# A minibinder on the sheet of a viral tail protein

The surface covered by our binder was a stretch of β-strands and adjoining loops on a tail protein from a viral metagenome. Aromatic and aliphatic side chains lay exposed there among a few charged ones. The 63-residue binder met it mainly with one helix and its third strand.

The target sequence: MASDVSSSAVIREVNLVGGKLLQVYFTEASGVDDTDYFSIDMASYGGRLLKGVLGFIHTTEHSIVAAEQPTTAVSTTTVTVTIGGSTDNKARYYEIMFW

The starting binder: QEVRSFEELIDALREALLRFDREVRRRRGRPLSAVARFRLDGQEVVQFLEFRDGQFSQRLEPQ

In silico complex, binder last:
């Protein structure tokens, strides 16, 4: 069953000339799984227009960092990011870029 | 740059972004490109940063 994992996210802002970027991190202990999702209100960070999302997974076996592109949906200023991948309970990192 | 954990990689990416932004501001918004390389336990992640025409962009490539 897909779960809202927003409360488990560690979020850090990066304010840049020409955009805002959020670093969104889930530790291995967060237990996030394929099909889980989180939501970001861009307006809460002063933005409104999604520029892009990148996703990465980190597995502890062999310490592998790999691209794991999520799916995204936007409703008004809310971005919902759905974790896509087959490996449960691994650390995940997302960058959400918007104006 | 050698990093020892996924968390340290995330911190290093942030610091590189902040350094890049500071340089763009110091240069009064002139175009700038930079590449940073990070190594985690034998794996490399390459960060490409660009500021052009008032727009920031980034690309990350695990290798």

Nothing here was measured: the structures were predicted, and the effect of each change was inferred from those predictions. Each trial swapped binder residues in the baseline, the best design up to that point, and was compared with it.

## The helix and the aromatic patch

We began with I10->E + F56->W + P62->K. Binder I10 had rested on target Y25 and Y93, binder F56 on target L16, and binder P62 on target F56, A66 and A67. The trio was predicted to weaken binding greatly, and no reliable pose emerged. Two charges placed against nonpolar surface were plausible culprits, though the bulkier tryptophan might have contributed.

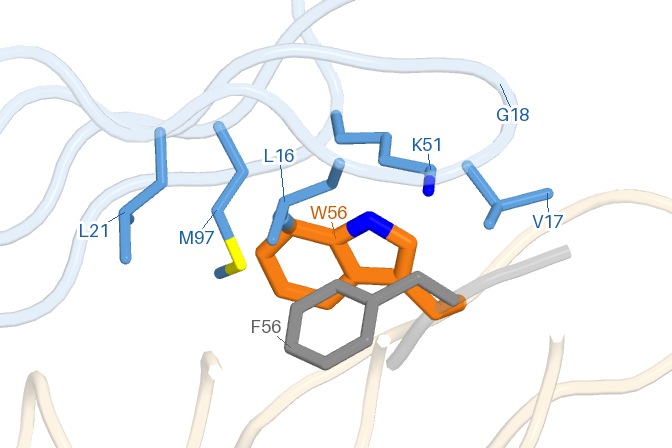
F56->W near target L16, V17 and K51, with the old side chain gray, the new one orange and target residues blue. Only one of the repeated predictions is pictured each time, with dashes for its possible hydrogen bonds; only those that persist from model to model count as bonds in the text.

Next came F6->A + L9->Y + P62->W. F6 had nestled among target Y25, H58, V65, A91, R92 and Y93, while L9 grazed target V65 and P62 lay on target F56. The complex was predicted to be severely destabilized, with its arrangement uncertain. Alanine probably left the ring's site empty, while the larger residues risked crowding.

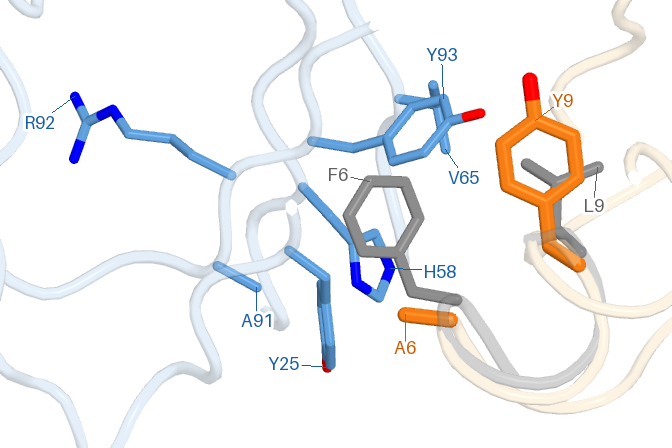
F6->A + L9->Y, overlaid on the baseline pose, near target Y25, V65 and Y93.

F6->I + D41->E + F51->L changed the same ring, along with contacts to target S63 and V17, respectively. This was predicted to weaken binding. E41 hydrogen-bonded to target S63, but I6 kept only target Y25 and H58, and L51 had no steady partner. Aliphatic side chains apparently reached less surface than the rings had.

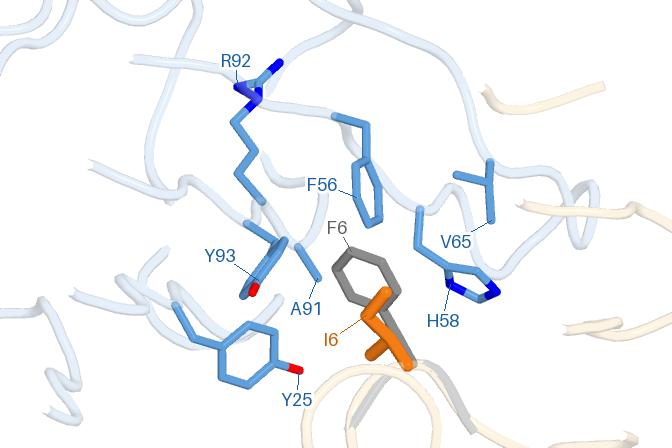
F6->I among target Y25, H58, V65 and Y93.

## The hydrophobic edge and the V65 backbone

In R14->H + R25->S + D41->E, the first arginine had hydrogen-bonded to the target's E13 backbone, close to the like charge of target R12. R25 had touched target V17, and D41 target S63. A large weakening of binding was predicted. H14 found hydrogen bonds to target Q23 and E95, but S25 and E41 hardly reached the target, and binder L17 lost target L16 and L21. The new bonds seemingly could not repay the lost packing.

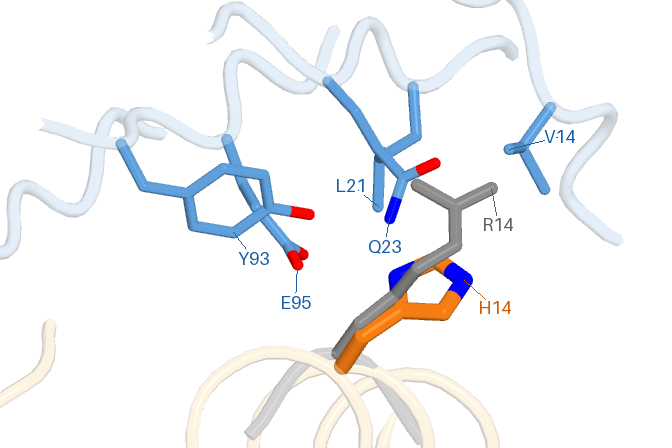
R14->H near target L21, Q23 and E95, with the old binder overlaid on the new pose.

L17->F + D21->W enlarged two helix residues. L17 had fitted against target V14, L16 and L21, and D21 had hydrogen-bonded to the target's V17 backbone. Together they were predicted to destabilize the complex sharply, leaving no trustworthy pose. The rings may have been too bulky, and tryptophan could not accept that hydrogen bond.

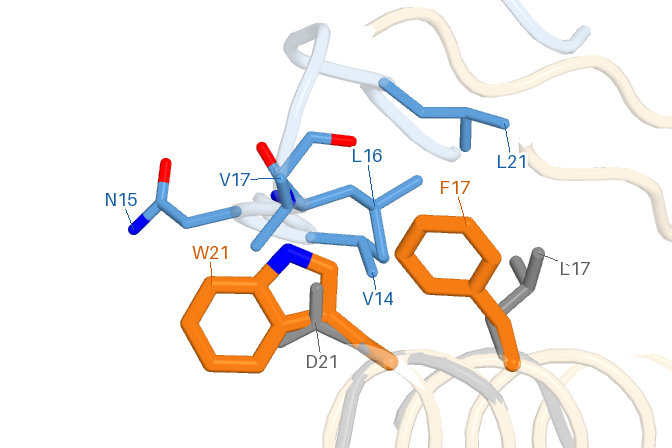
L17->F + D21->W, overlaid on the baseline pose, beside target V14, L16, V17 and L21.

With I10->V + Q43->E, we come to the isoleucine on target Y25 and Y93 and a glutamine bonded to the target's V65 backbone. Binding was predicted to weaken. V10 kept both tyrosines, whereas E43 lost the hydrogen bond and lay against target I64. That lost bond was a likely cost, although the smaller valine could not be cleared.

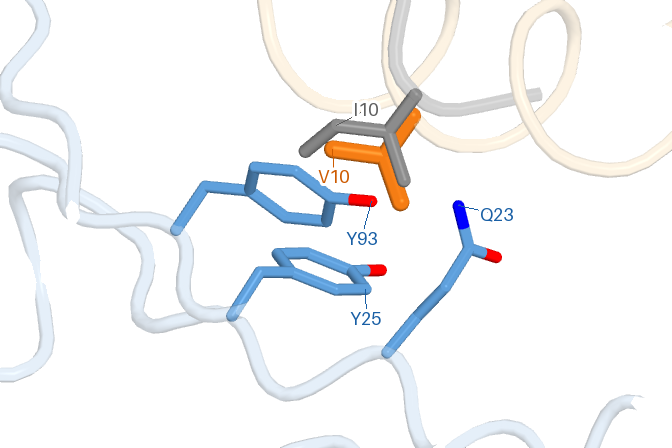
I10->V beside target Q23, Y25 and Y93.

R14->F + Q43->R replaced the residues bonded to the target backbone at E13 and V65. The pair was predicted to destabilize the complex. F14 lay against target R12, V14 and Q23, and R43 against target I64, with neither bond surviving. Since either charge at binder position 43 had now accompanied a setback, the neutral amide seemed to suit it better.

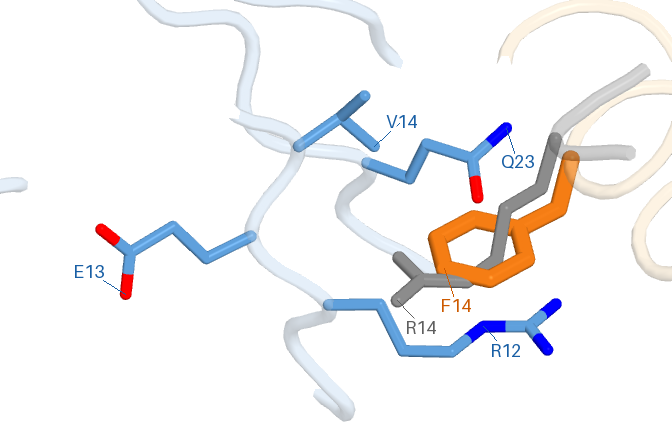
R14->F beside target R12, E13, V14 and Q23.

## The aromatic patch and the surrounding rim

Then came F6->R + Q55->L + S57->N. F6 had occupied the aromatic patch, Q55 touched target W99, and S57 brushed target K51. The prediction was for weakened binding. L55 kept target W99, N57 hydrogen-bonded to target K51, and R6 formed a salt bridge with target E28 but left both tyrosines. An ion pair was probably poor compensation for the ring's packing.

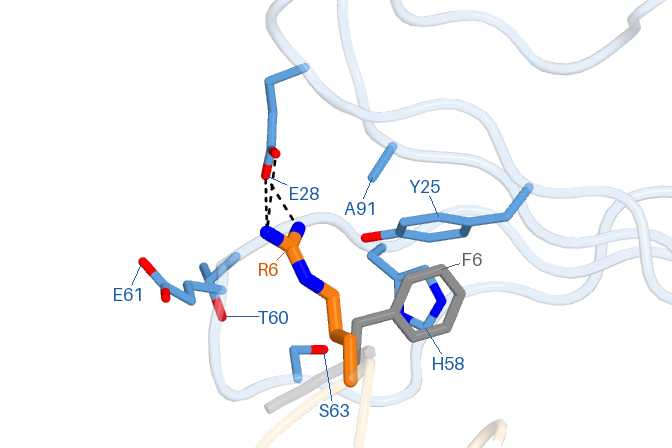
F6->R near target Y25, E28, H58 and E61.

V24->P + D41->E + P62->V altered a glancing contact with target V17, the loop contact with target S63, and the proline on target F56. These swaps were predicted to destabilize the complex badly, and the binder could not be placed with confidence. Proline lacks the backbone NH that a helix needs, so position 24 was one suspect.

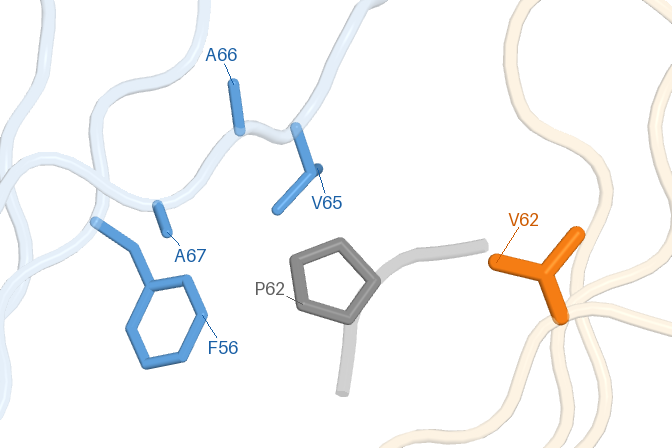
P62->V, overlaid on the baseline pose, by target F56, A66 and A67.

In E7->K + L17->N + R25->K, the old residues had hydrogen-bonded to target Y25, filled the target's V14, L16 and L21 cluster, and touched target V17, respectively. Binding was predicted to weaken markedly, without a dependable pose. A polar asparagine in that greasy cluster offered the simplest explanation.

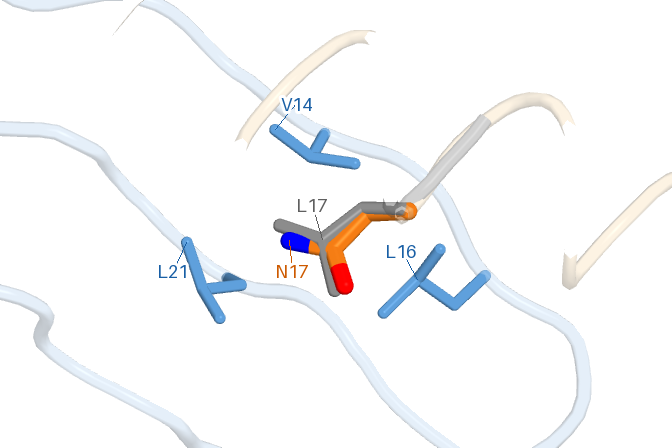
L17->N, overlaid on the baseline pose, facing target V14, L16 and L21.

F6->G + L13->F + R14->F changed two residues resting on target Y93 and the arginine bonded to target E13. Here the complex was predicted to be heavily destabilized, and its geometry was unresolved. Glycine removed the ring and tends to loosen helices, which the added phenylalanines presumably could not offset.

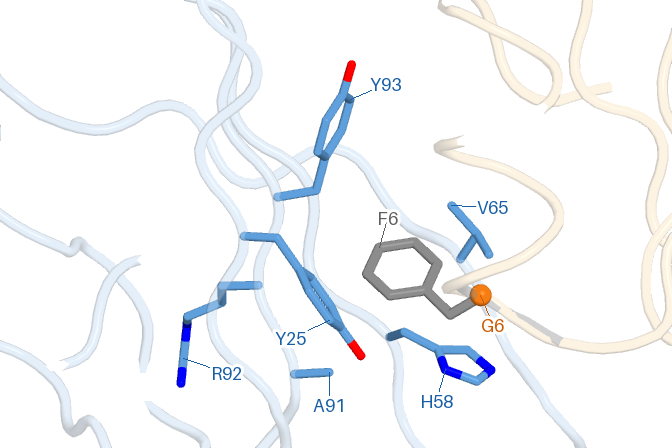
F6->G, overlaid on the baseline pose, at target Y25, H58 and Y93.

F6->Y + F51->L added a hydroxyl to the ring in the aromatic patch and trimmed the residue on target V17. This was predicted to weaken binding greatly, with no convincing pose. L51 had appeared earlier in a milder setback, so the hydroxyl may have fitted poorly, though no trial isolated it.

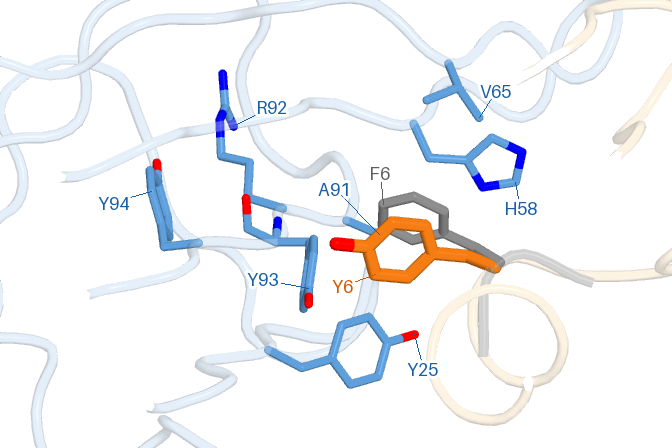
F6->Y, overlaid on the baseline pose, among target Y25, H58, A91 and Y93.

L9->F + D11->N + Q58->L involved a light touch on target V65, a salt bridge to target R12 and a hydrogen bond to target E95. Predicted binding was essentially unchanged. F9 still only grazed the target, N11 hydrogen-bonded to target R12, and L58 settled on target M97. These positions looked tolerant, unless gains and losses had cancelled. The starting design remained the baseline.

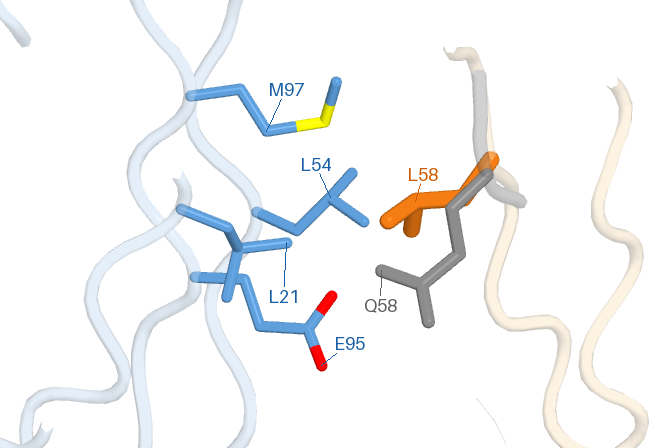
Q58->L near target L54, E95 and M97.

## The third strand and the helix beside it

R14->K + F56->V replaced the arginine close to target R12 and the binder ring on target L16. The combination was predicted to strengthen binding, and it became the baseline. K14 kept the bond to the target's E13 backbone without the close approach to target R12. V56 stayed on target L16 and gained a backbone-to-backbone hydrogen bond with target V17.

Strand-friendly valine may have let the backbones meet. Reduced repulsion might also have helped, although H14 and F14 had removed that charge in designs that fared worse. Neither swap could claim the credit alone.

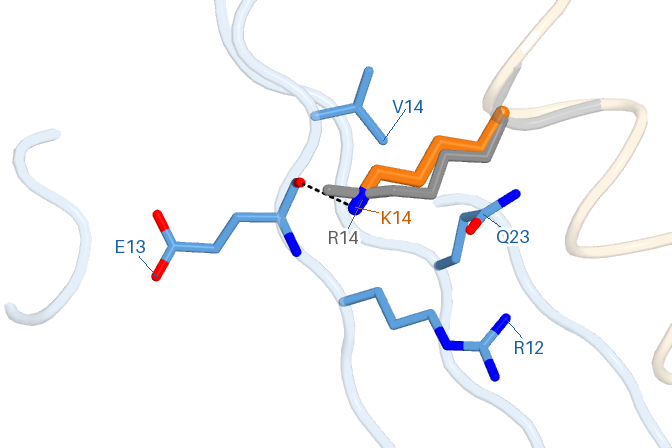
R14->K beside target R12, E13, V14 and Q23.

On that background, I10->T + L17->I changed the residues on target Y25 and Y93 and on target V14 and L16. A steep loss of complex stability was predicted, and no pose was credible. Threonine brought polarity to the tyrosines, while isoleucine branches closer to the backbone than leucine, so either could have spoiled the fit.

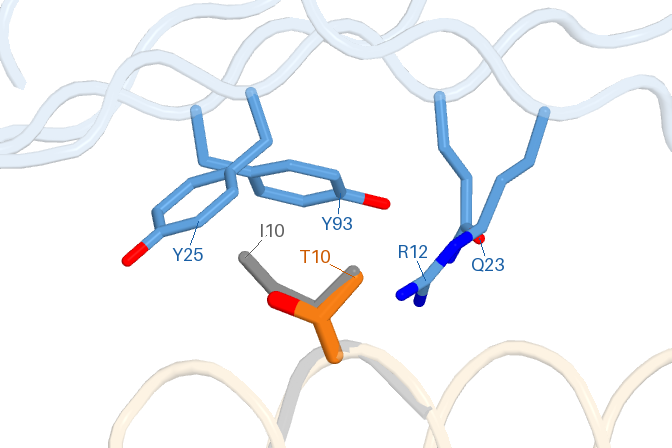
I10->T, overlaid on the baseline pose, near target Q23, Y25 and Y93.

Next was E7->M + Q58->A + L60->V. In this baseline E7 leaned on target Y25 without a hydrogen bond, Q58 bonded to target E95, and L60 lay on target F56. The set was predicted to stabilize the complex, and all three swaps were carried forward.

M7 and V60 kept their partners, A58 only skimmed the target, and binder L17 regained target L21, though K14 lost its backbone bond. Methionine perhaps suited the tyrosine face, and smaller strand residues may have let the helix settle. The contacts did not single out a cause.

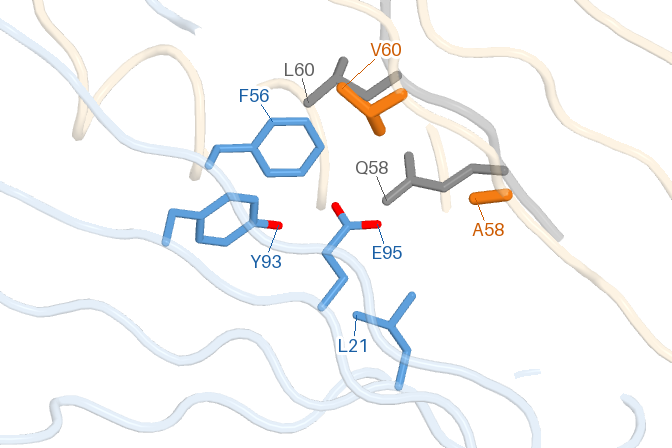
Q58->A + L60->V near target L21, F56, Y93 and E95.

L9->I + R59->K + P62->D altered faint contacts with target V65 and L54, and the proline against target F56, V65 and A66. Binding was predicted to weaken drastically, leaving the placement uncertain. The first two swaps were conservative, which cast suspicion on a carboxylate facing nonpolar surface.

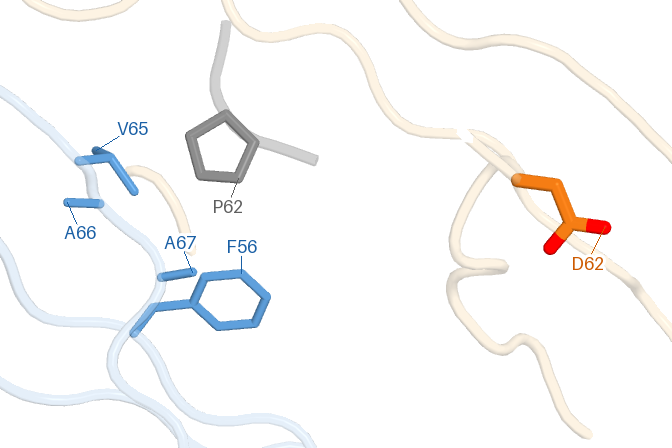
P62->D, overlaid on the baseline pose, by target F56, V65 and A66.

I10->A + L17->F shrank the residue on the target's tyrosines and enlarged the one on target V14, L16 and L21. The result was a large predicted destabilization of the complex, without a reliable pose. A gap at one site and crowding at the other could both have contributed.

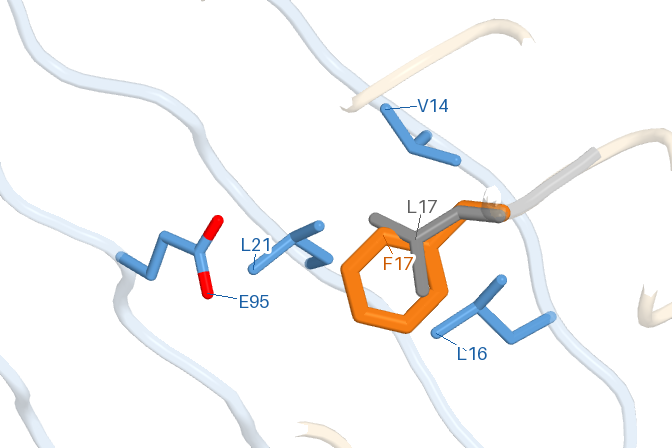
L17->F beside target V14, L16 and L21.

F6->S + Q55->S shortened the residues on the aromatic patch and on target W99. They were predicted to weaken binding severely, and no clear arrangement emerged. As with the earlier replacements of F6, losing the phenyl ring's fit was a likely cause.

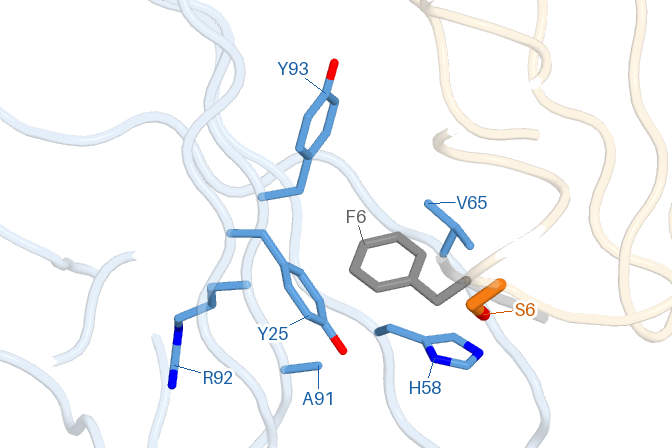
F6->S, overlaid on the baseline pose, among target Y25, H58, V65 and Y93.

## What this surface asks of a binder

The best design carried E7->M + R14->K + F56->V + Q58->A + L60->V. It was predicted to bind far more strongly than the start, with a confidently modelled interface.

Its sequence: QEVRSFMELIDALKEALLRFDREVRRRRGRPLSAVARFRLDGQEVVQFLEFRDGQVSARVEPQ

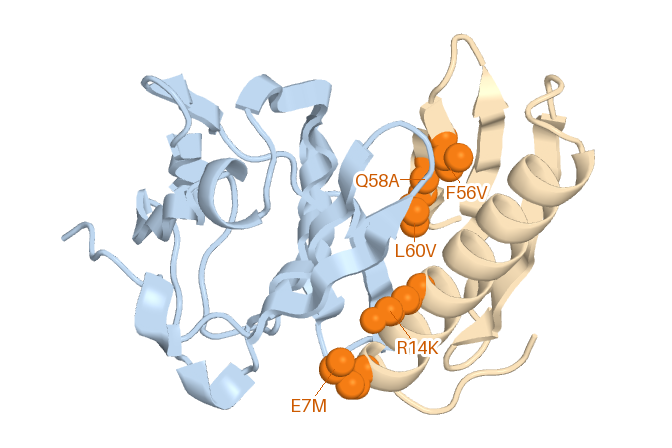
The final complex, with the target pale blue, the binder pale orange and side chains that differ from the start as orange spheres.

The predictions favored closely fitted nonpolar side chains: binder F6 and I10 on the target's Y25 and Y93 patch, binder L17 on target V14, L16 and L21, and binder P62 on target F56. Every trial that changed one of these fared worse, though always with other swaps present.

Around that core, they favored hydrogen bonds to the target backbone, from binder Q43 to target V65 and from binder D21 and V56 to target V17. Methionine at binder position 7, lysine at 14 and small residues at 56, 58 and 60 belonged to the improved combinations. They argued against charged or polar groups on the nonpolar patches, against shrinking or enlarging the core residues, and against trading that packing for new side-chain hydrogen bonds or salt bridges.